Reworking a nanobody against CowN

The starting design is a 117-residue nanobody (VHH), modelled against a mostly helical patch of CowN, an N2-fixation sustaining protein from Cyanophyceae. Whether binding rises or falls is a computed prediction throughout, as are the structures, and no measurement confirms either.

Target sequence: MSQQNINRYISFEGTDCEEKSCRIIDYIKQYIENPPHPSRWSNYFRDKLESSLALGQDELFVVCSQMNNVRSLFREYKNTEALNLLEQVEEDCC

Starting nanobody: QVQLVESGGGLVQSGDSLRLSCTASGRSVSGLLVGWYRQAPGKRRELVADILSSGNPYYADSVKGRFTISRDNTKDTVYLQMNSLKPEDTAVYYCNALDTRRQEEYWGKGTQVTVSS

Numbering is sequential along each chain, with no antibody scheme. The target's Arg40 lies among the nanobody's Leu33, Tyr37, Leu47, Asp50, Asn96 and Leu98. CDR2 lines up along the target's Asn43 and Asp47, while CDR3 reaches its Trp41, Tyr44, Asn68 and Asn69. Every swap is made in the nanobody, starting from the best design so far, called the reference.

Step 1 makes L52K and S54R in CDR2, where Leu52 rests against the target's Asn43 and Asp47, and Ser54 hydrogen-bonds to Asp47. Versus the reference, this variant is probably the weaker binder. It docks differently, with Lys52 salt-bridging the target's Asp58 and Arg54 reaching Glu91, Asp92 and Cys93. The added positive charges may favor this other acidic patch.

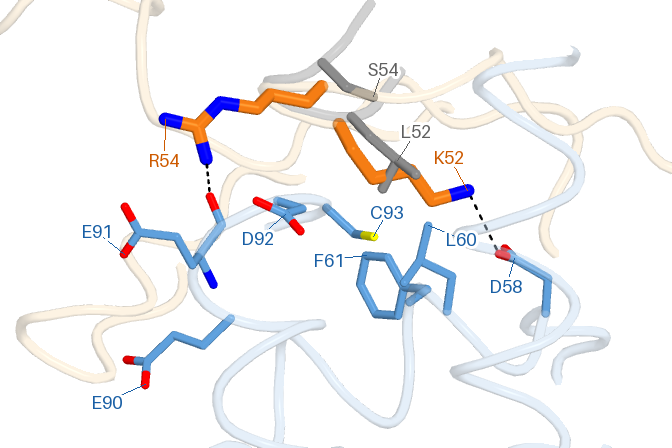
L52K and S54R near the target's Asp58, Leu60 and Glu91 to Cys93, with the old binder laid onto the new pose (old side chains gray, new orange, target residues blue). The close-ups each come from a single predicted structure, whose polar contacts are dashed; the text counts only contacts that most of the models share.

Step 2 is L32F, at a CDR1 position with no lasting target contact. The complex is predicted to form about as readily. Phe32 makes no steady contact either, which likely explains the tolerance, though neighboring Leu33 now packs against the target's Arg40. Leu32 stays.

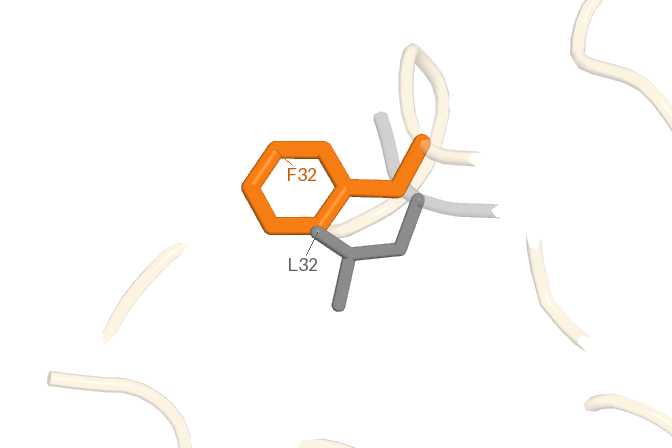
L32F, with no target residue close enough to draw.

Step 3, Y58F, removes the hydroxyl from a CDR2 ring lying against the target's Pro38 and Asn43. For predicted binding, this is essentially inconsequential. Phe58 keeps both contacts, suggesting the ring does the work here. The reference keeps its tyrosine.

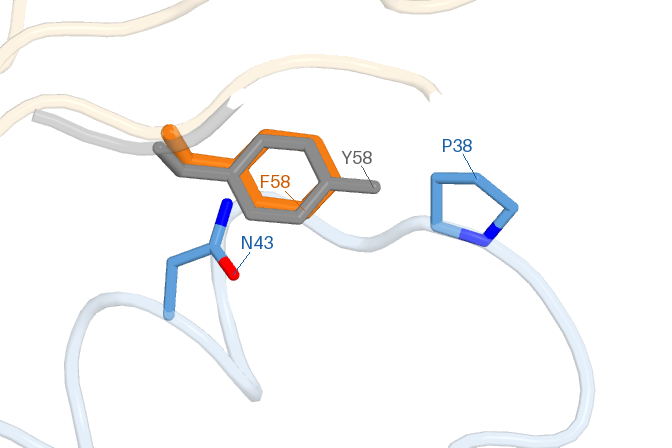
Y58F beside the target's Pro38 and Asn43.

Step 4 combines G35Q and T100Q. Gly35 in CDR1 just grazes the target's Arg40, and Thr100 in CDR3 leans on Trp41 and Tyr44. The variant is expected to bind far more weakly. No reliable pose emerges. Both side chains grow, so crowding is plausible, but neither swap can be singled out.

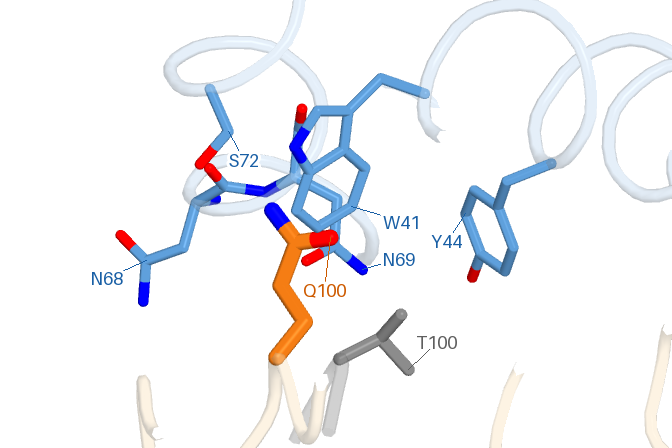
T100Q laid onto the earlier pose, near the target's Trp41, Tyr44, Asn68 and Asn69.

Step 5 pairs S54D with L98R. Ser54 hydrogen-bonds to the target's Asp47, and Leu98 in CDR3 packs against Arg40 and Trp41. The pair greatly weakens predicted affinity, and the placement becomes uncertain. Each swap would put a charge beside a like charge, so either could be responsible.

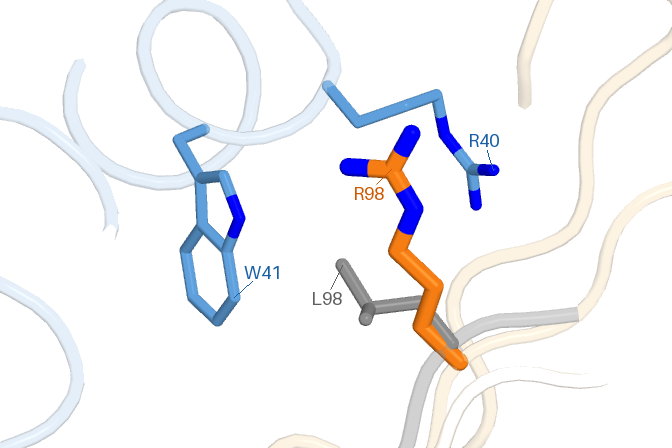
L98R laid onto the earlier pose, beside the target's Arg40 and Trp41.

Step 6 makes L33W and G35I in CDR1. Leu33 touches the target's Tyr44 and bonds to Arg40 through its backbone, while Gly35 only brushes Arg40. This is probably a much weaker binder than the reference. It has no dependable pose, perhaps because the combined bulk leaves Arg40 too little room.

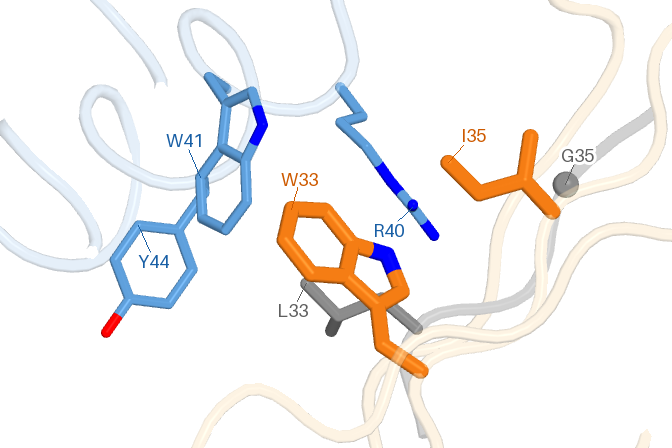
L33W and G35I with the target's Arg40, Trp41 and Tyr44.

Step 7 brings S54T and R101E. Ser54 bonds to the target's Asp47, while Arg101 in CDR3 has no regular partner. The complex is predicted to form more readily, so both swaps enter the reference. Thr54 keeps the bond, Glu101 makes no steady contact, and Tyr58 gains packing on the target's Arg46 and a hydrogen bond to Asp47. Threonine may steady the loop, or the charge reversal may help at a distance; the two cannot be separated.

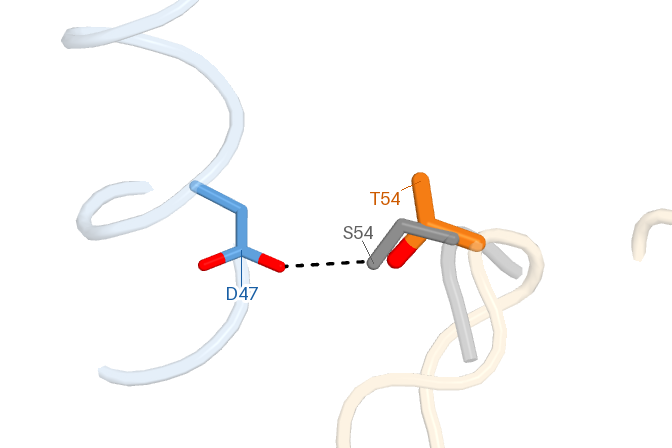
S54T beside the target's Asp47.

Step 8 is Y58K. Tyr58 now lies against the target's Asn43, Arg46 and Asp47, hydrogen-bonding to the last. For predicted binding, the swap is harmful. Lys58 keeps only Asn43, and the nanobody's Asn56 stops packing on Asp47, although Asp50 gains a salt bridge to the target's Arg40. Since phenylalanine was tolerated, the broad ring is probably what lysine fails to replace.

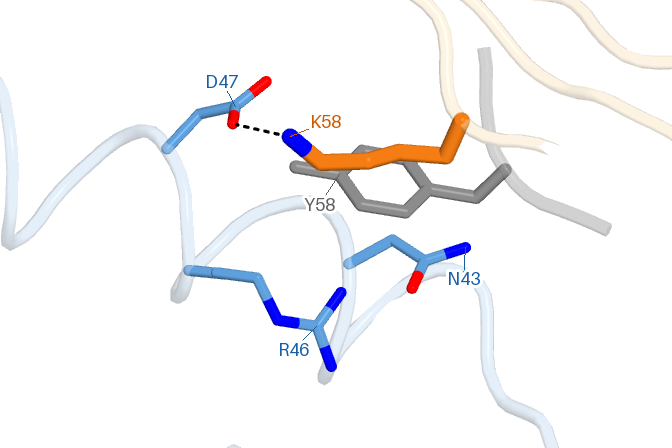
Y58K with the target's Asn43, Arg46 and Asp47.

Step 9 tries L98R alone, replacing the leucine that sits against the target's Arg40 and Trp41. The nanobody is expected to bind much more weakly, and no convincing pose is found. This swap is therefore damaging enough without S54D, plausibly because a long cation suits a snug spot beside Arg40 poorly.

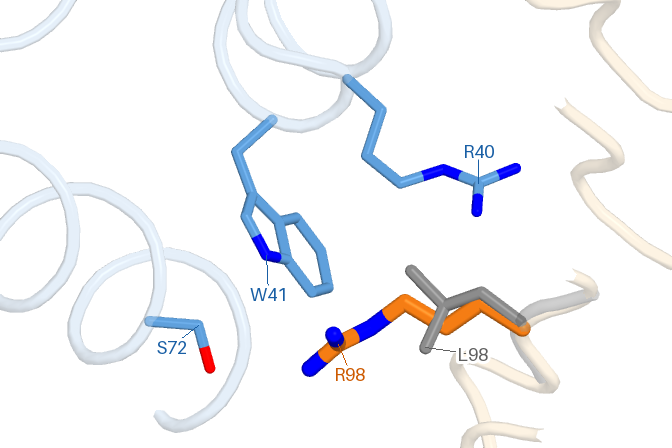
L98R laid onto the earlier pose, near the target's Arg40, Trp41 and Ser72.

Step 10 combines N96F and L98E in CDR3. Asn96 hydrogen-bonds to the target's Arg40, and Leu98 contacts Arg40 and Trp41. Together they sharply weaken predicted affinity, leaving the docking unresolved. Glutamate might seem a natural partner for arginine, but the pair gives up both a hydrogen-bonding side chain and a nonpolar contact, and either loss could matter.

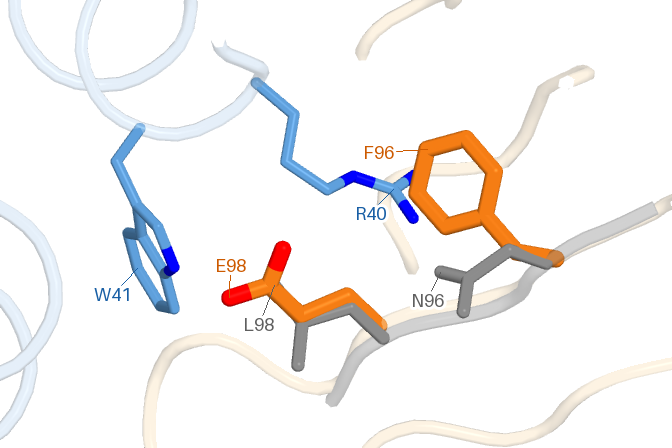
L98E and N96F laid onto the earlier pose, beside the target's Arg40 and Trp41.

Step 11 is Q103L. Gln103 in CDR3 packs against the target's Asn68 and hydrogen-bonds to Asn69. Versus the reference, this is probably by far the weaker binder. Leu103 still touches Asn68 but cannot make the bond, which suggests that the amide pairing matters more than simply filling the space.

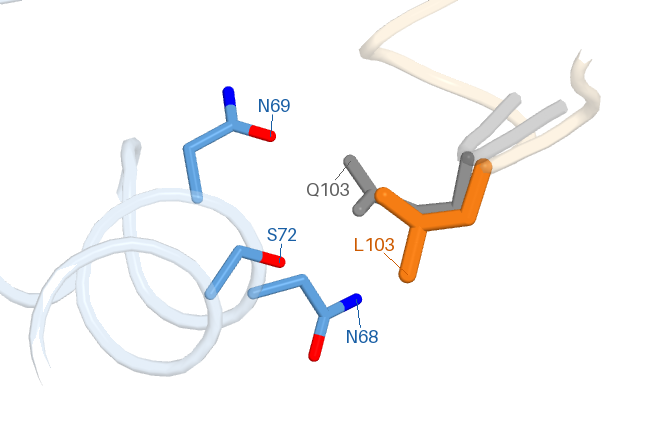
Q103L with the target's Asn68, Asn69 and Ser72.

Step 12 makes L33W and G35V, again replacing the leucine that contacts the target's Arg40 and Tyr44 and the glycine at the edge of Arg40. The complex is predicted to form less readily. Trp33 keeps the backbone bond and spreads across Arg40, Trp41 and Tyr44, and Val35 meets Arg40. However, the nanobody's Thr100 loses Trp41 and Tyr44, and Thr54 loses its bond to Asp47. The added bulk seems to displace useful contacts.

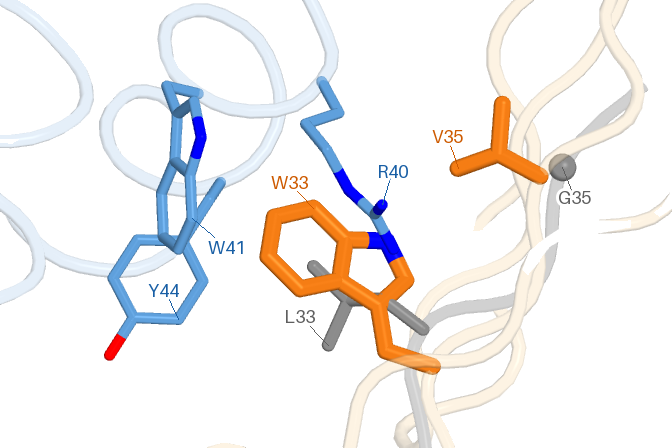
L33W and G35V with the target's Arg40, Trp41 and Tyr44.

Step 13 pairs L33T with D50Y. Leu33 contacts the target's Arg40 and Tyr44, and Asp50 in CDR2 touches and hydrogen-bonds to Asn43. For predicted binding, the pair is very harmful, with no trustworthy pose. A large ring replacing an acid near Arg40 is a plausible cause, though threonine's share is unknown.

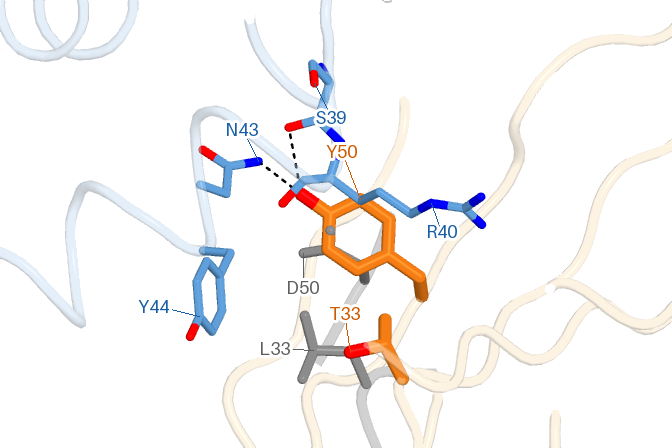
D50Y and L33T among the target's Ser39, Arg40, Asn43 and Tyr44.

Step 14 makes D50F and L98I, changing Asp50, bonded to the target's Asn43, and Leu98, which rests on Arg40 and Trp41. This nanobody is expected to bind far more weakly. With no settled pose, the lost carboxylate cannot be told apart from isoleucine's different branching as the cause.

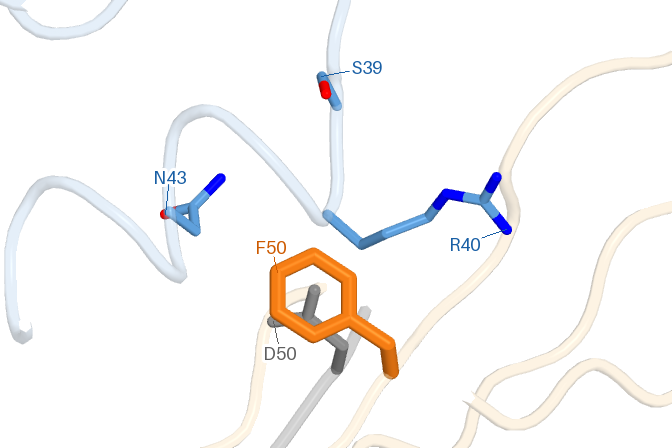
D50F with the target's Ser39, Arg40 and Asn43.

Step 15 brings L52I and T54N. Leu52 currently packs against the target's Tyr44 and Asp47, and Thr54 bonds to Asp47. The pair weakens predicted affinity. Ile52 keeps only Asp47, Asn54 scarcely reaches it, and the nanobody's Asn56 and Tyr58 both lose their hydrogen bonds to it. Asp50 gains a salt bridge to the target's Arg40, but that apparently cannot offset CDR2's loosened grip.

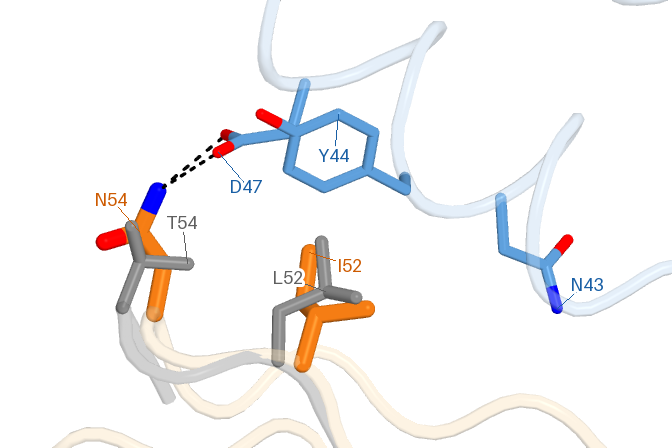
L52I and T54N with the target's Asn43, Tyr44 and Asp47.

Step 16 tests D50F alone, removing the aspartate that bonds to the target's Asn43. Versus the reference, this is probably a far weaker binder. Phe50 touches Ser39, Arg40 and Asn43 but makes no hydrogen bond, while the nanobody's Asn56 and Tyr58 lose packing on Asp47 and Arg46, respectively. A ring appears a poor substitute for a small acid here, which could also explain steps 13 and 14.

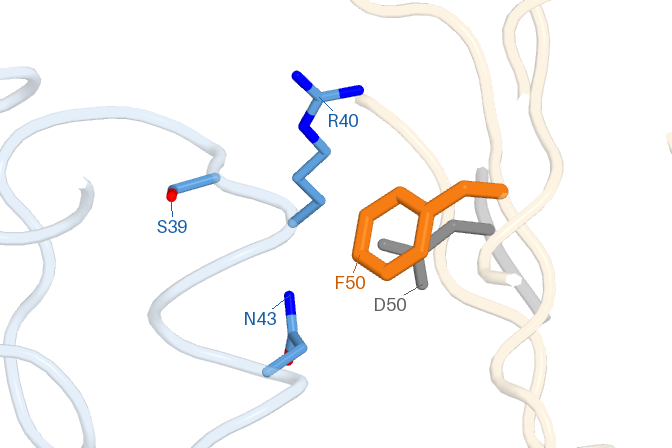
D50F beside the target's Ser39, Arg40 and Asn43.

Step 17 is L33S. Leu33 lies against the target's Tyr44 and bonds to Arg40 through its backbone. The complex is predicted to form more readily, and this becomes the reference. Ser33 gives up Tyr44 but keeps the backbone bond and adds a second hydrogen bond to Arg40. The nanobody's Tyr37 and Asp50 also pack against that arginine, with Asp50 forming a salt bridge. A small hydroxyl side chain probably gives Arg40 both room and a partner.

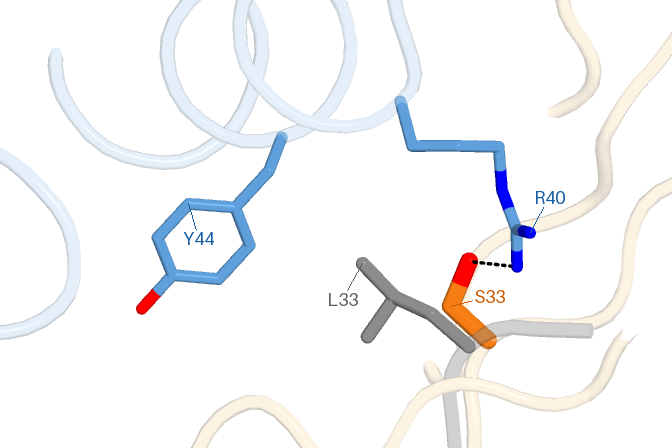
L33S with the target's Arg40 and Tyr44.

Step 18 is L98Y, replacing the leucine against the target's Arg40 and Trp41. For predicted binding, this is severely harmful, and no credible pose remains. Tyrosine is uncharged yet fares like arginine, so size and shape likely matter here, beyond any charge repulsion.

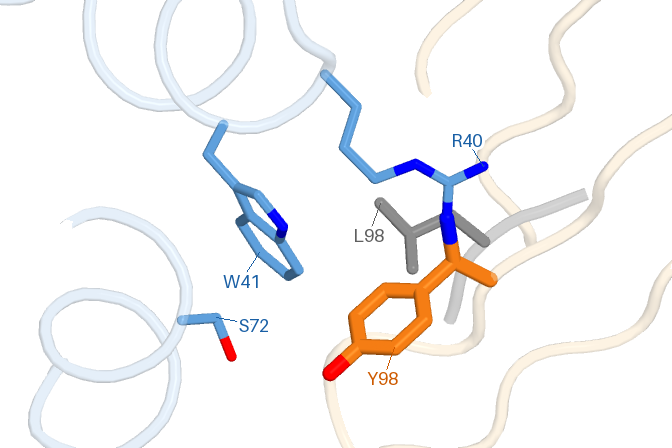
L98Y laid onto the earlier pose, near the target's Arg40, Trp41 and Ser72.

The best design overall carries L33S, S54T and R101E. It is predicted to bind far better than the start, with moderate confidence in the modelled interface.

Final nanobody: QVQLVESGGGLVQSGDSLRLSCTASGRSVSGLSVGWYRQAPGKRRELVADILSTGNPYYADSVKGRFTISRDNTKDTVYLQMNSLKPEDTAVYYCNALDTERQEEYWGKGTQVTVSS

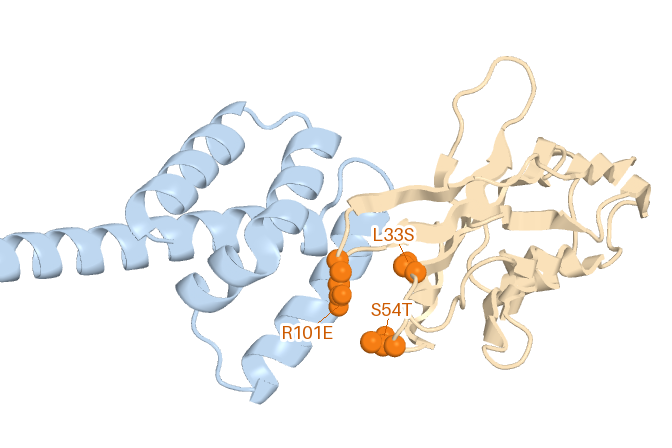
The whole final complex, with the target pale blue, the nanobody pale orange and the side chains that differ from the start as orange spheres.

For this target, the predictions favor a close, partly polar pocket around its Arg40. On the nanobody, that means a small hydroxyl at 33, aspartate at 50 and leucine at 98, supported by Asn96 and the framework's Tyr37 and Leu47. Along the target's Asn43 to Asp47, they favor the nanobody's Leu52, hydrogen bonds from Thr54 and Asn56, and an aromatic ring at 58. In CDR3, Thr100 covers the target's Trp41 and Tyr44, and position 103 appears to need a hydrogen-bonding partner for the target's Asn69. Glu101 is retained, though its own contribution is unknown.

The predictions argue against rings at nanobody position 50, arginine or tyrosine at 98, lysine at 58, leucine at 103, and paired positive charges at 52 and 54. Every variant that enlarged Gly35 also fared worse, though always alongside another swap, so leaving Arg40 that space is the safer reading.